# Substitutions in a minibinder against a CarD-like protein

The target is a CarD-like/TRCF RNAP-interacting domain-containing protein.

Target sequence: MTKSAVPRRHLPSSPFKAPVEPPLRQFSVGDRVSHDEHGLGRVVGIEEGIAVLVDFGSVQKRILSPYTKMSAL

Starting binder: SEEARIKLAKRRLLVALEQYEEEKSDEAYDSAFQNVGIVFGYKWSGIIRSIEESPLSDKDKKEHVRIVKEAEEKGDEELLLKALLEFLREIQ

All structures and binding changes described here are computed predictions, not measurements.

## Helices 1 and 2

Trial 1 makes E27I and F33Y, and the complex is predicted to form less readily. In helix 2, the binder's E27 hydrogen-bonds to target H35 and lies against target K69, while its F33 rests on target P15. Isoleucine cannot make that hydrogen bond, but the variant has no reliable pose, so neither substitution can take the blame alone.

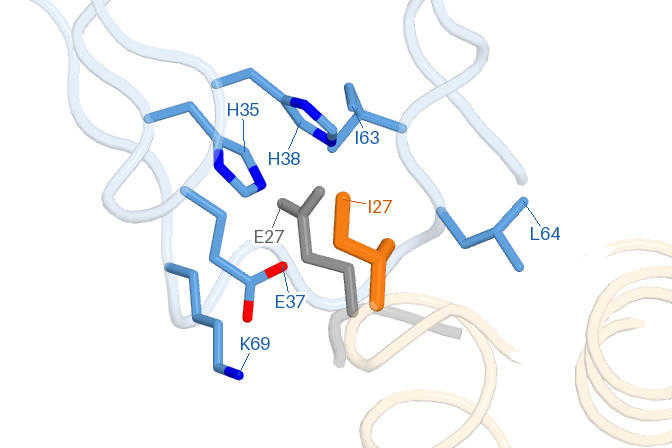
E27I, with the old side chain gray, the new one orange, and target residues including H35 and K69 blue. The close-ups each come from a single predicted structure, whose polar contacts are dashed; the text follows the consensus of the predictions, so the two can differ.

In trial 2, A16L with G75L produces looser predicted binding than the starting sequence. The binder's A16, in helix 1, only grazes target L64, and its loop residue G75 has no steady contact. The variant cannot be placed confidently, leaving the cause unclear.

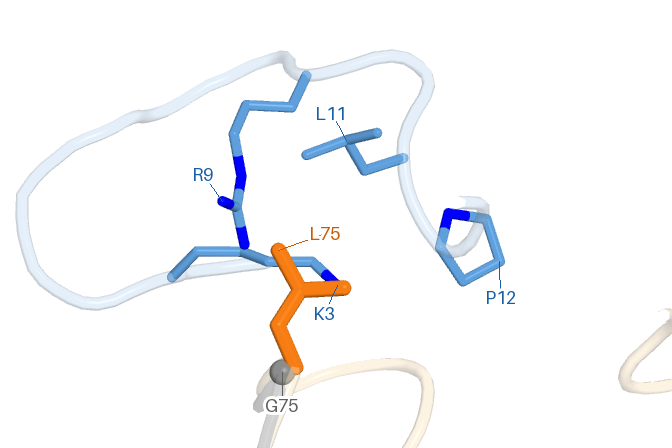
G75L laid onto the earlier design's pose, with target R9, L11 and P12.

After E27D in trial 3, the binder is expected to bind tighter. Aspartate keeps the hydrogen bond to target H35, gives up the packing against target K69, and the pose shifts. Being one methylene shorter, it may let helix 2 settle better while still offering a carboxylate. This variant becomes the parent sequence, the best so far and the basis of further trials until another improves on it.

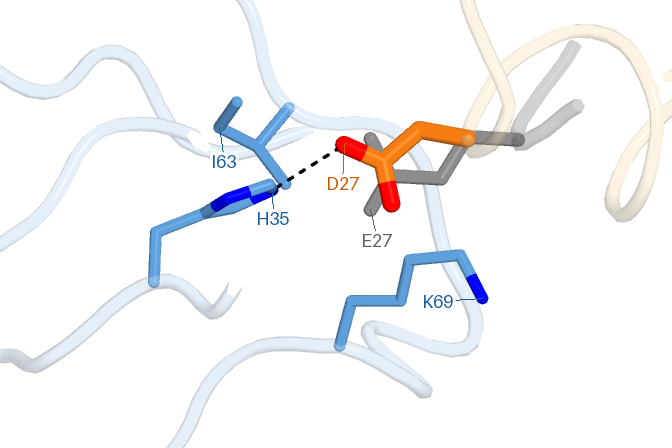
E27D with target H35, I63 and K69.

For Q19W with K74Q in trial 4, the prediction is greatly weakened binding. In helix 1, Q19 hydrogen-bonds to the backbone of target R62 and leans on target L64, whereas K74 in helix 4 has no lasting contact. Trading the amide for a bulky indole is the likelier problem, though it is not tested alone and no dependable pose emerges.

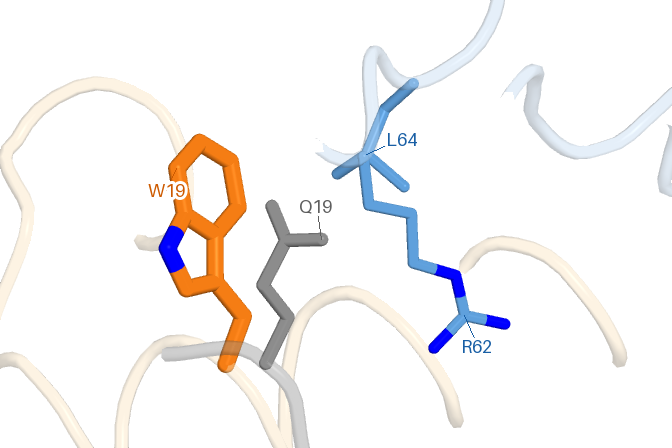
Q19W with target R62 and L64.

With R12L in trial 5, the modelled grip loosens. From helix 1, R12 hydrogen-bonds to the target's G49 backbone and to its S65. Leucine's side chain can make neither bond, which plausibly explains the loss, although the variant's placement is uncertain.

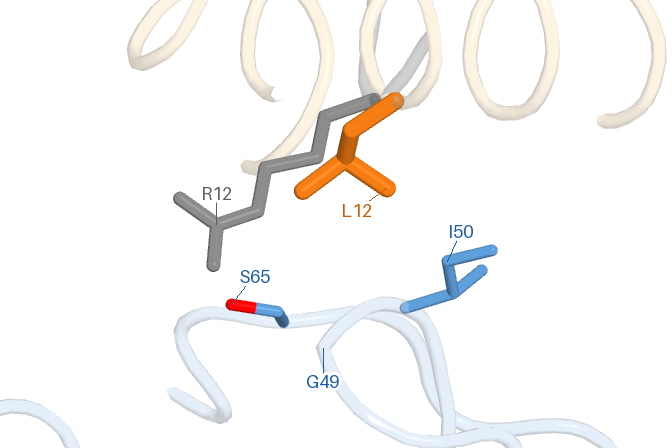
R12L with target G49, I50 and S65.

## Around the target's N-terminal segment

Trial 6 makes F33R, and the complex is predicted to form more readily. The phenylalanine sat against target P15; in a shifted pose, the arginine only brushes target F16 and K17. These light contacts do not explain the gain, though a long hydrogen-bond donor could suit the exposed backbone there. R33 joins the parent sequence.

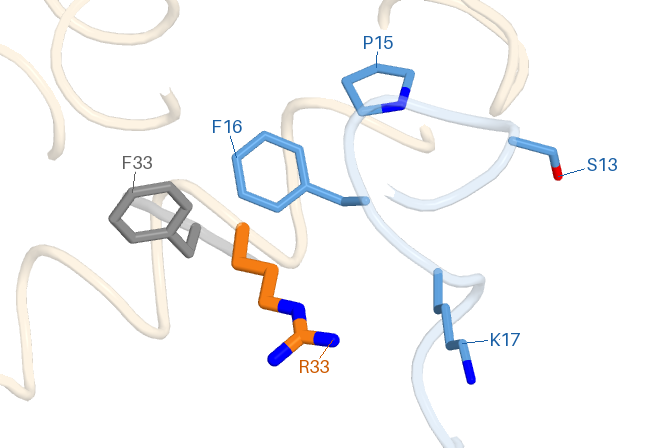
F33R with target P15, F16 and K17.

In trial 7, D30N with E77Y gives looser computed binding than the parent sequence. Binder position 30 loses its hydrogen bond to target T68. In helix 5, E77 scarcely reached the target, whereas Y77 bonds to the backbone of target H10 and L11 and packs against them, S14 and P15. The binder's D26 also gains a salt bridge to target K69. Losing the D30 bond may outweigh these additions, but the pair cannot be disentangled.

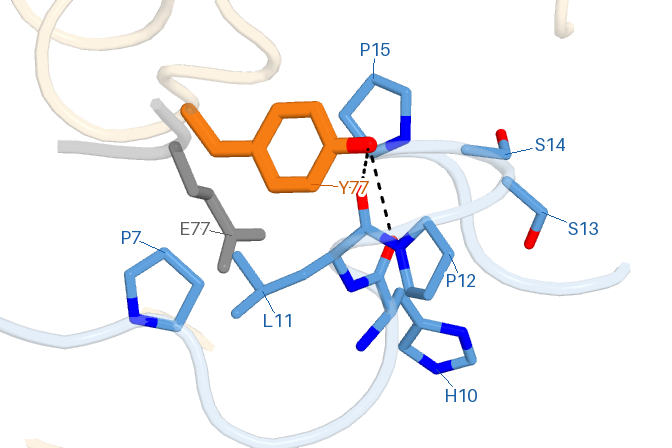
E77Y with target H10, L11, S14 and P15.

After K43S in trial 8, the binder is expected to bind about as before. This loop lysine has no steady partner, and serine merely skims target F16, so little seems to be at stake. The parent sequence keeps K43.

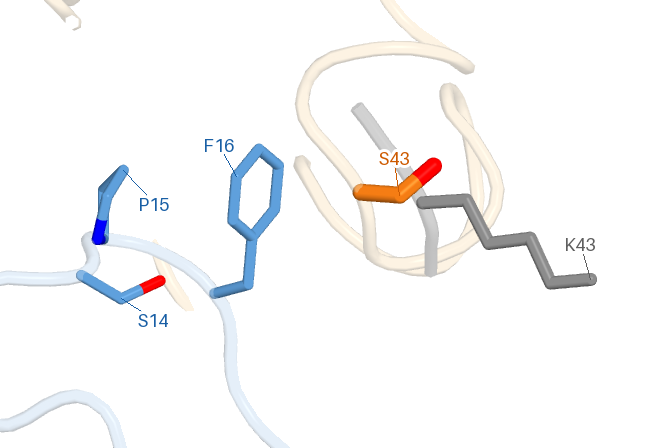
K43S with target S14, P15 and F16.

For L80V in trial 9, the prediction is weakened binding. Both side chains reach from helix 5 to target P15. The binder's R33 gains hydrogen bonds to the backbone of target S14, F16 and K17, while its D26 stops packing against target K69. The shorter valine may support the proline less well, but the contacts give no clear answer.

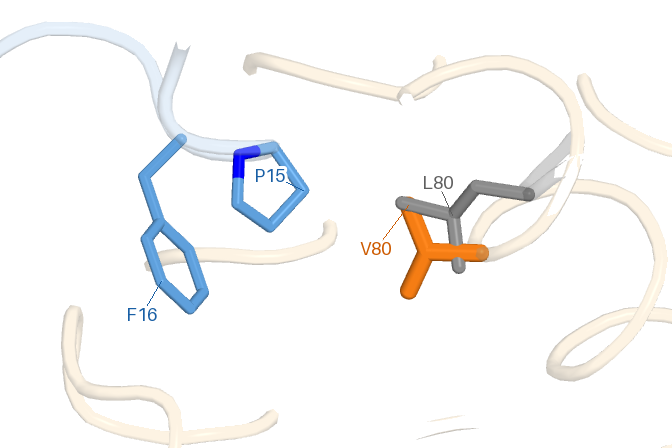
L80V with target P15 and F16.

## The patches around target L64 and P15

With A28R in trial 10, the modelled grip loosens sharply. A28, in helix 2, sits just within reach of target L64. There is no trustworthy pose for the variant, but a long, charged side chain probably finds little room beside that leucine.

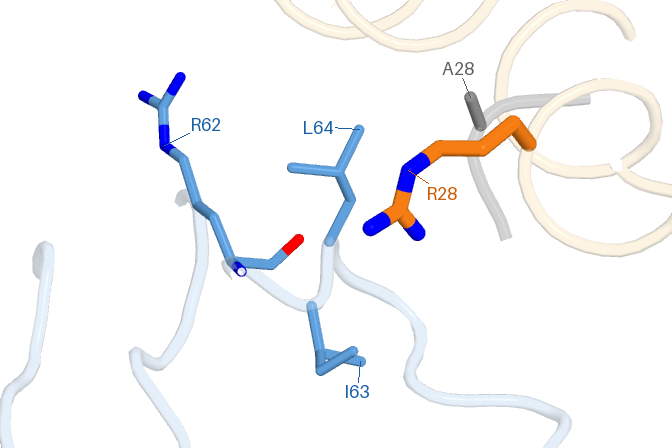
A28R laid onto the earlier design's pose, with target R62, I63 and L64.

Trial 11 makes G75L alone, and the complex is predicted to form less readily. The glycine lightly touched target L11, and leucine now packs against target P12. The added contact does not account for a loss; perhaps the binder's loop needs glycine's backbone freedom.

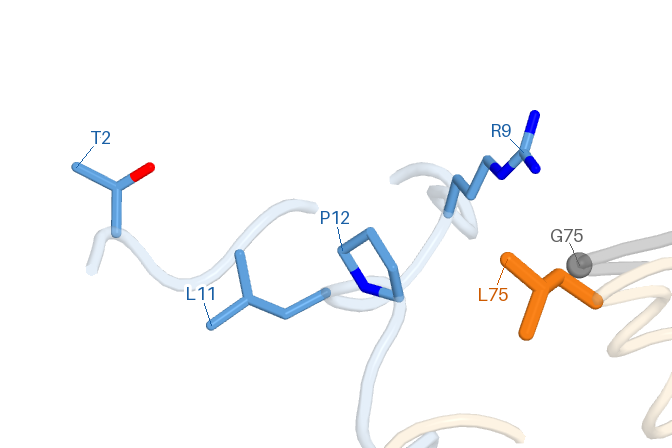
G75L with target R9, L11 and P12.

In trial 12, S31Q with W44Y produces far looser predicted binding, with no reliable pose. In helix 2, S31 fits against target L64 and hydrogen-bonds to the backbone of target S65; in helix 3, W44 covers target L11 and P15. Glutamine may be too long for the first site and tyrosine too small for the second, and either could be responsible.

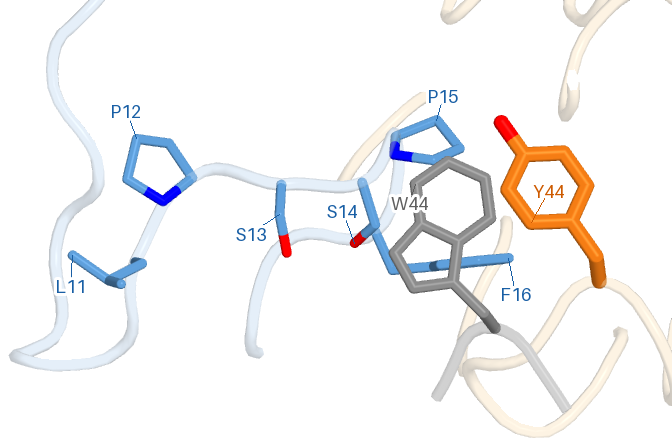
W44Y with target L11, P15 and F16.

After R12G in trial 13, the binder is expected to bind more loosely. The hydrogen bonds to target G49 and S65 disappear. New contacts from binder L8, D26 and D30 to target I50, K69 and T68, respectively, do not compensate. Together with R12L, this suggests that the arginine's polar tip matters.

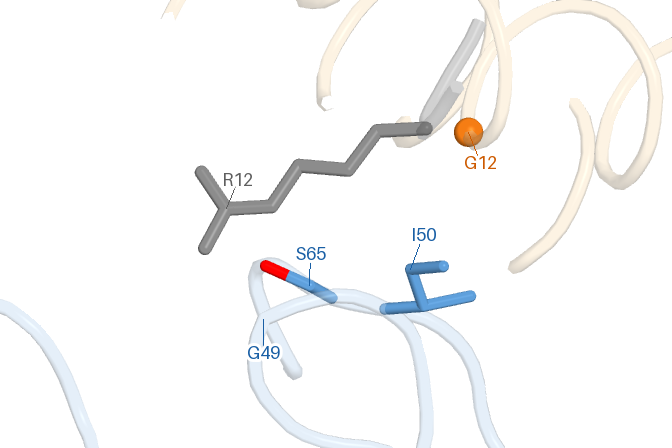
R12G with target G49, I50 and S65.

For R33M in trial 14, the prediction is weakened binding. Faint contact with target F16 and K17 gives way to faint contact with target P15. Methionine is long and flexible but, like phenylalanine, lacks the guanidinium, so charge or hydrogen bonding may be arginine's advantage.

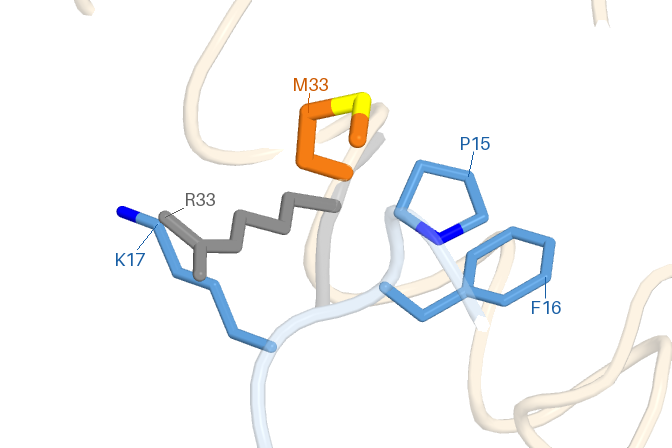
R33M with target P15, F16 and K17.

With Q34Y in trial 15, the modelled grip tightens. Both side chains extend from helix 2 onto target P22 and P66, and the gain comes even though binder R12 loses its bond to target S65. Aromatic rings stack well on prolines, so tyrosine probably makes more of the same site. Y34 is carried forward.

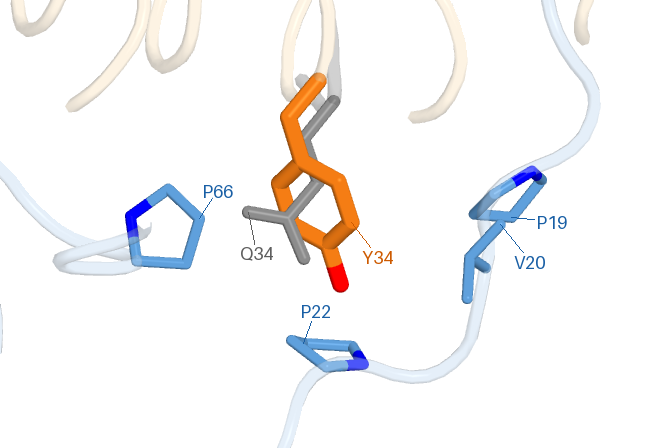
Q34Y with target P19, V20, P22 and P66.

Trial 16 makes V15A and W44D, and the complex is predicted to form less readily. In helix 1, V15 packed against target I50 and L64, as binder W44 did against target L11 and P15. Both replacements make only glancing contacts, and binder D30 loses its bond to target T68. Lost hydrophobic surface is the likely cause, though each substitution's share is unknown.

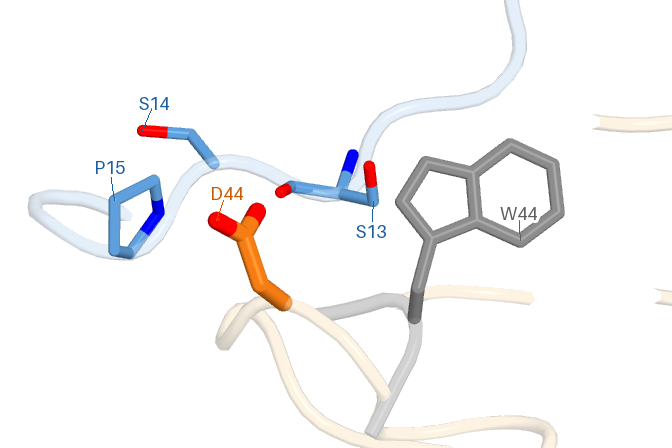
W44D, with the old binder laid onto the new pose, beside target S13, S14 and P15.

## Helix 2 and the loop before it

In trial 17, D27W gives far looser computed binding than the parent sequence. It removes the carboxylate that hydrogen-bonds to target H35, and the variant cannot be positioned with confidence. Given the earlier substitutions here, this site appears to suit a short acidic side chain over a hydrophobic one.

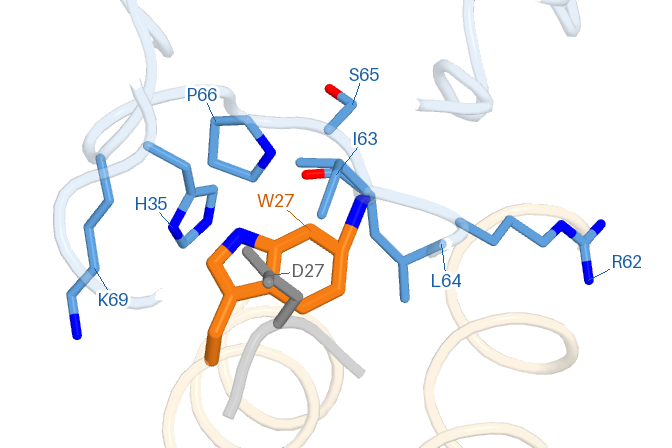
D27W with target H35, I63 and K69.

After S25D and A32I in trial 18, the binder is expected to bind tighter. Neither loop position 25 nor helix 2 position 32 makes steady contact with the target, before or after, but binder R12 regains its bond to target S65. The effect may be indirect, with aspartate capping helix 2 or isoleucine firming up the binder's own packing. Neither is isolated, and both are kept.

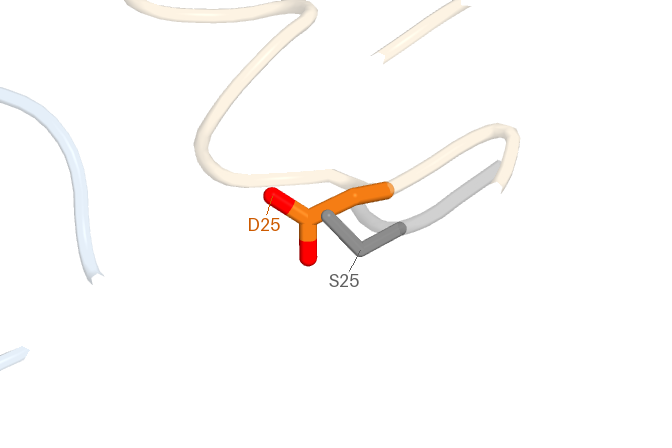
S25D, with no target residue close enough to be drawn.

## The whole interface

The best design carries S25D, E27D, A32I, F33R and Q34Y. Its interface is confidently modelled, and its predicted binding is far better than that of the starting binder.

Final binder: SEEARIKLAKRRLLVALEQYEEEKDDDAYDSIRYNVGIVFGYKWSGIIRSIEESPLSDKDKKEHVRIVKEAEEKGDEELLLKALLEFLREIQ

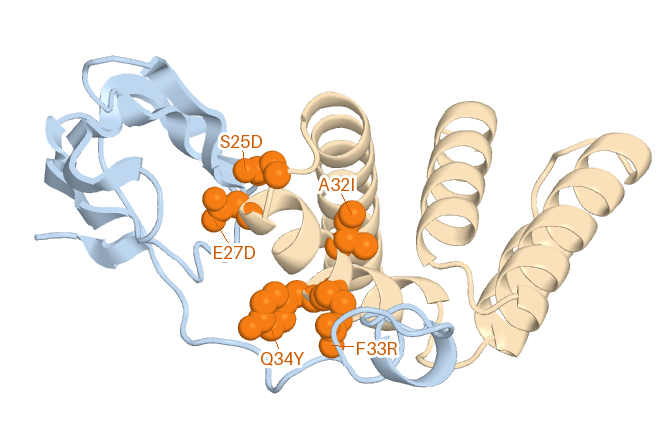
The final complex, with the target pale blue, the binder pale orange, and side chains that differ from the start as orange spheres.

The predictions favor a binder that covers target I50 and L64 and surrounds them with polar contacts. On helix 1, V15 supplies hydrophobic packing and R11 lies against target I50. Long polar side chains do the rest: R12 bonds to target G49 and S65, Q19 to the backbone of target R62, and E23 pairs with target K61.

On helix 2, they favor short acids at 27, for target H35, and at 30, for target T68 and K69, with small residues at 28 and 31 beside target L64. Arginine suits 33, where it finally bonds to the backbone of target S14 and K17, and tyrosine suits 34, among target P19, P22 and P66. The binder's V36, Y42, W44 and I47 give the target's N-terminal segment, especially F16, a hydrophobic surface to lie on.

The predictions disfavor bulky residues at 27 or 28, removing the arginine at 12 or 33, leucine in place of G75, and shortening L80. Paired substitutions also caution, less firmly, against enlarging Q19 or S31 and shrinking V15 or W44. Extra contacts alone are a poor guide, since several variants gain them and still lose predicted binding.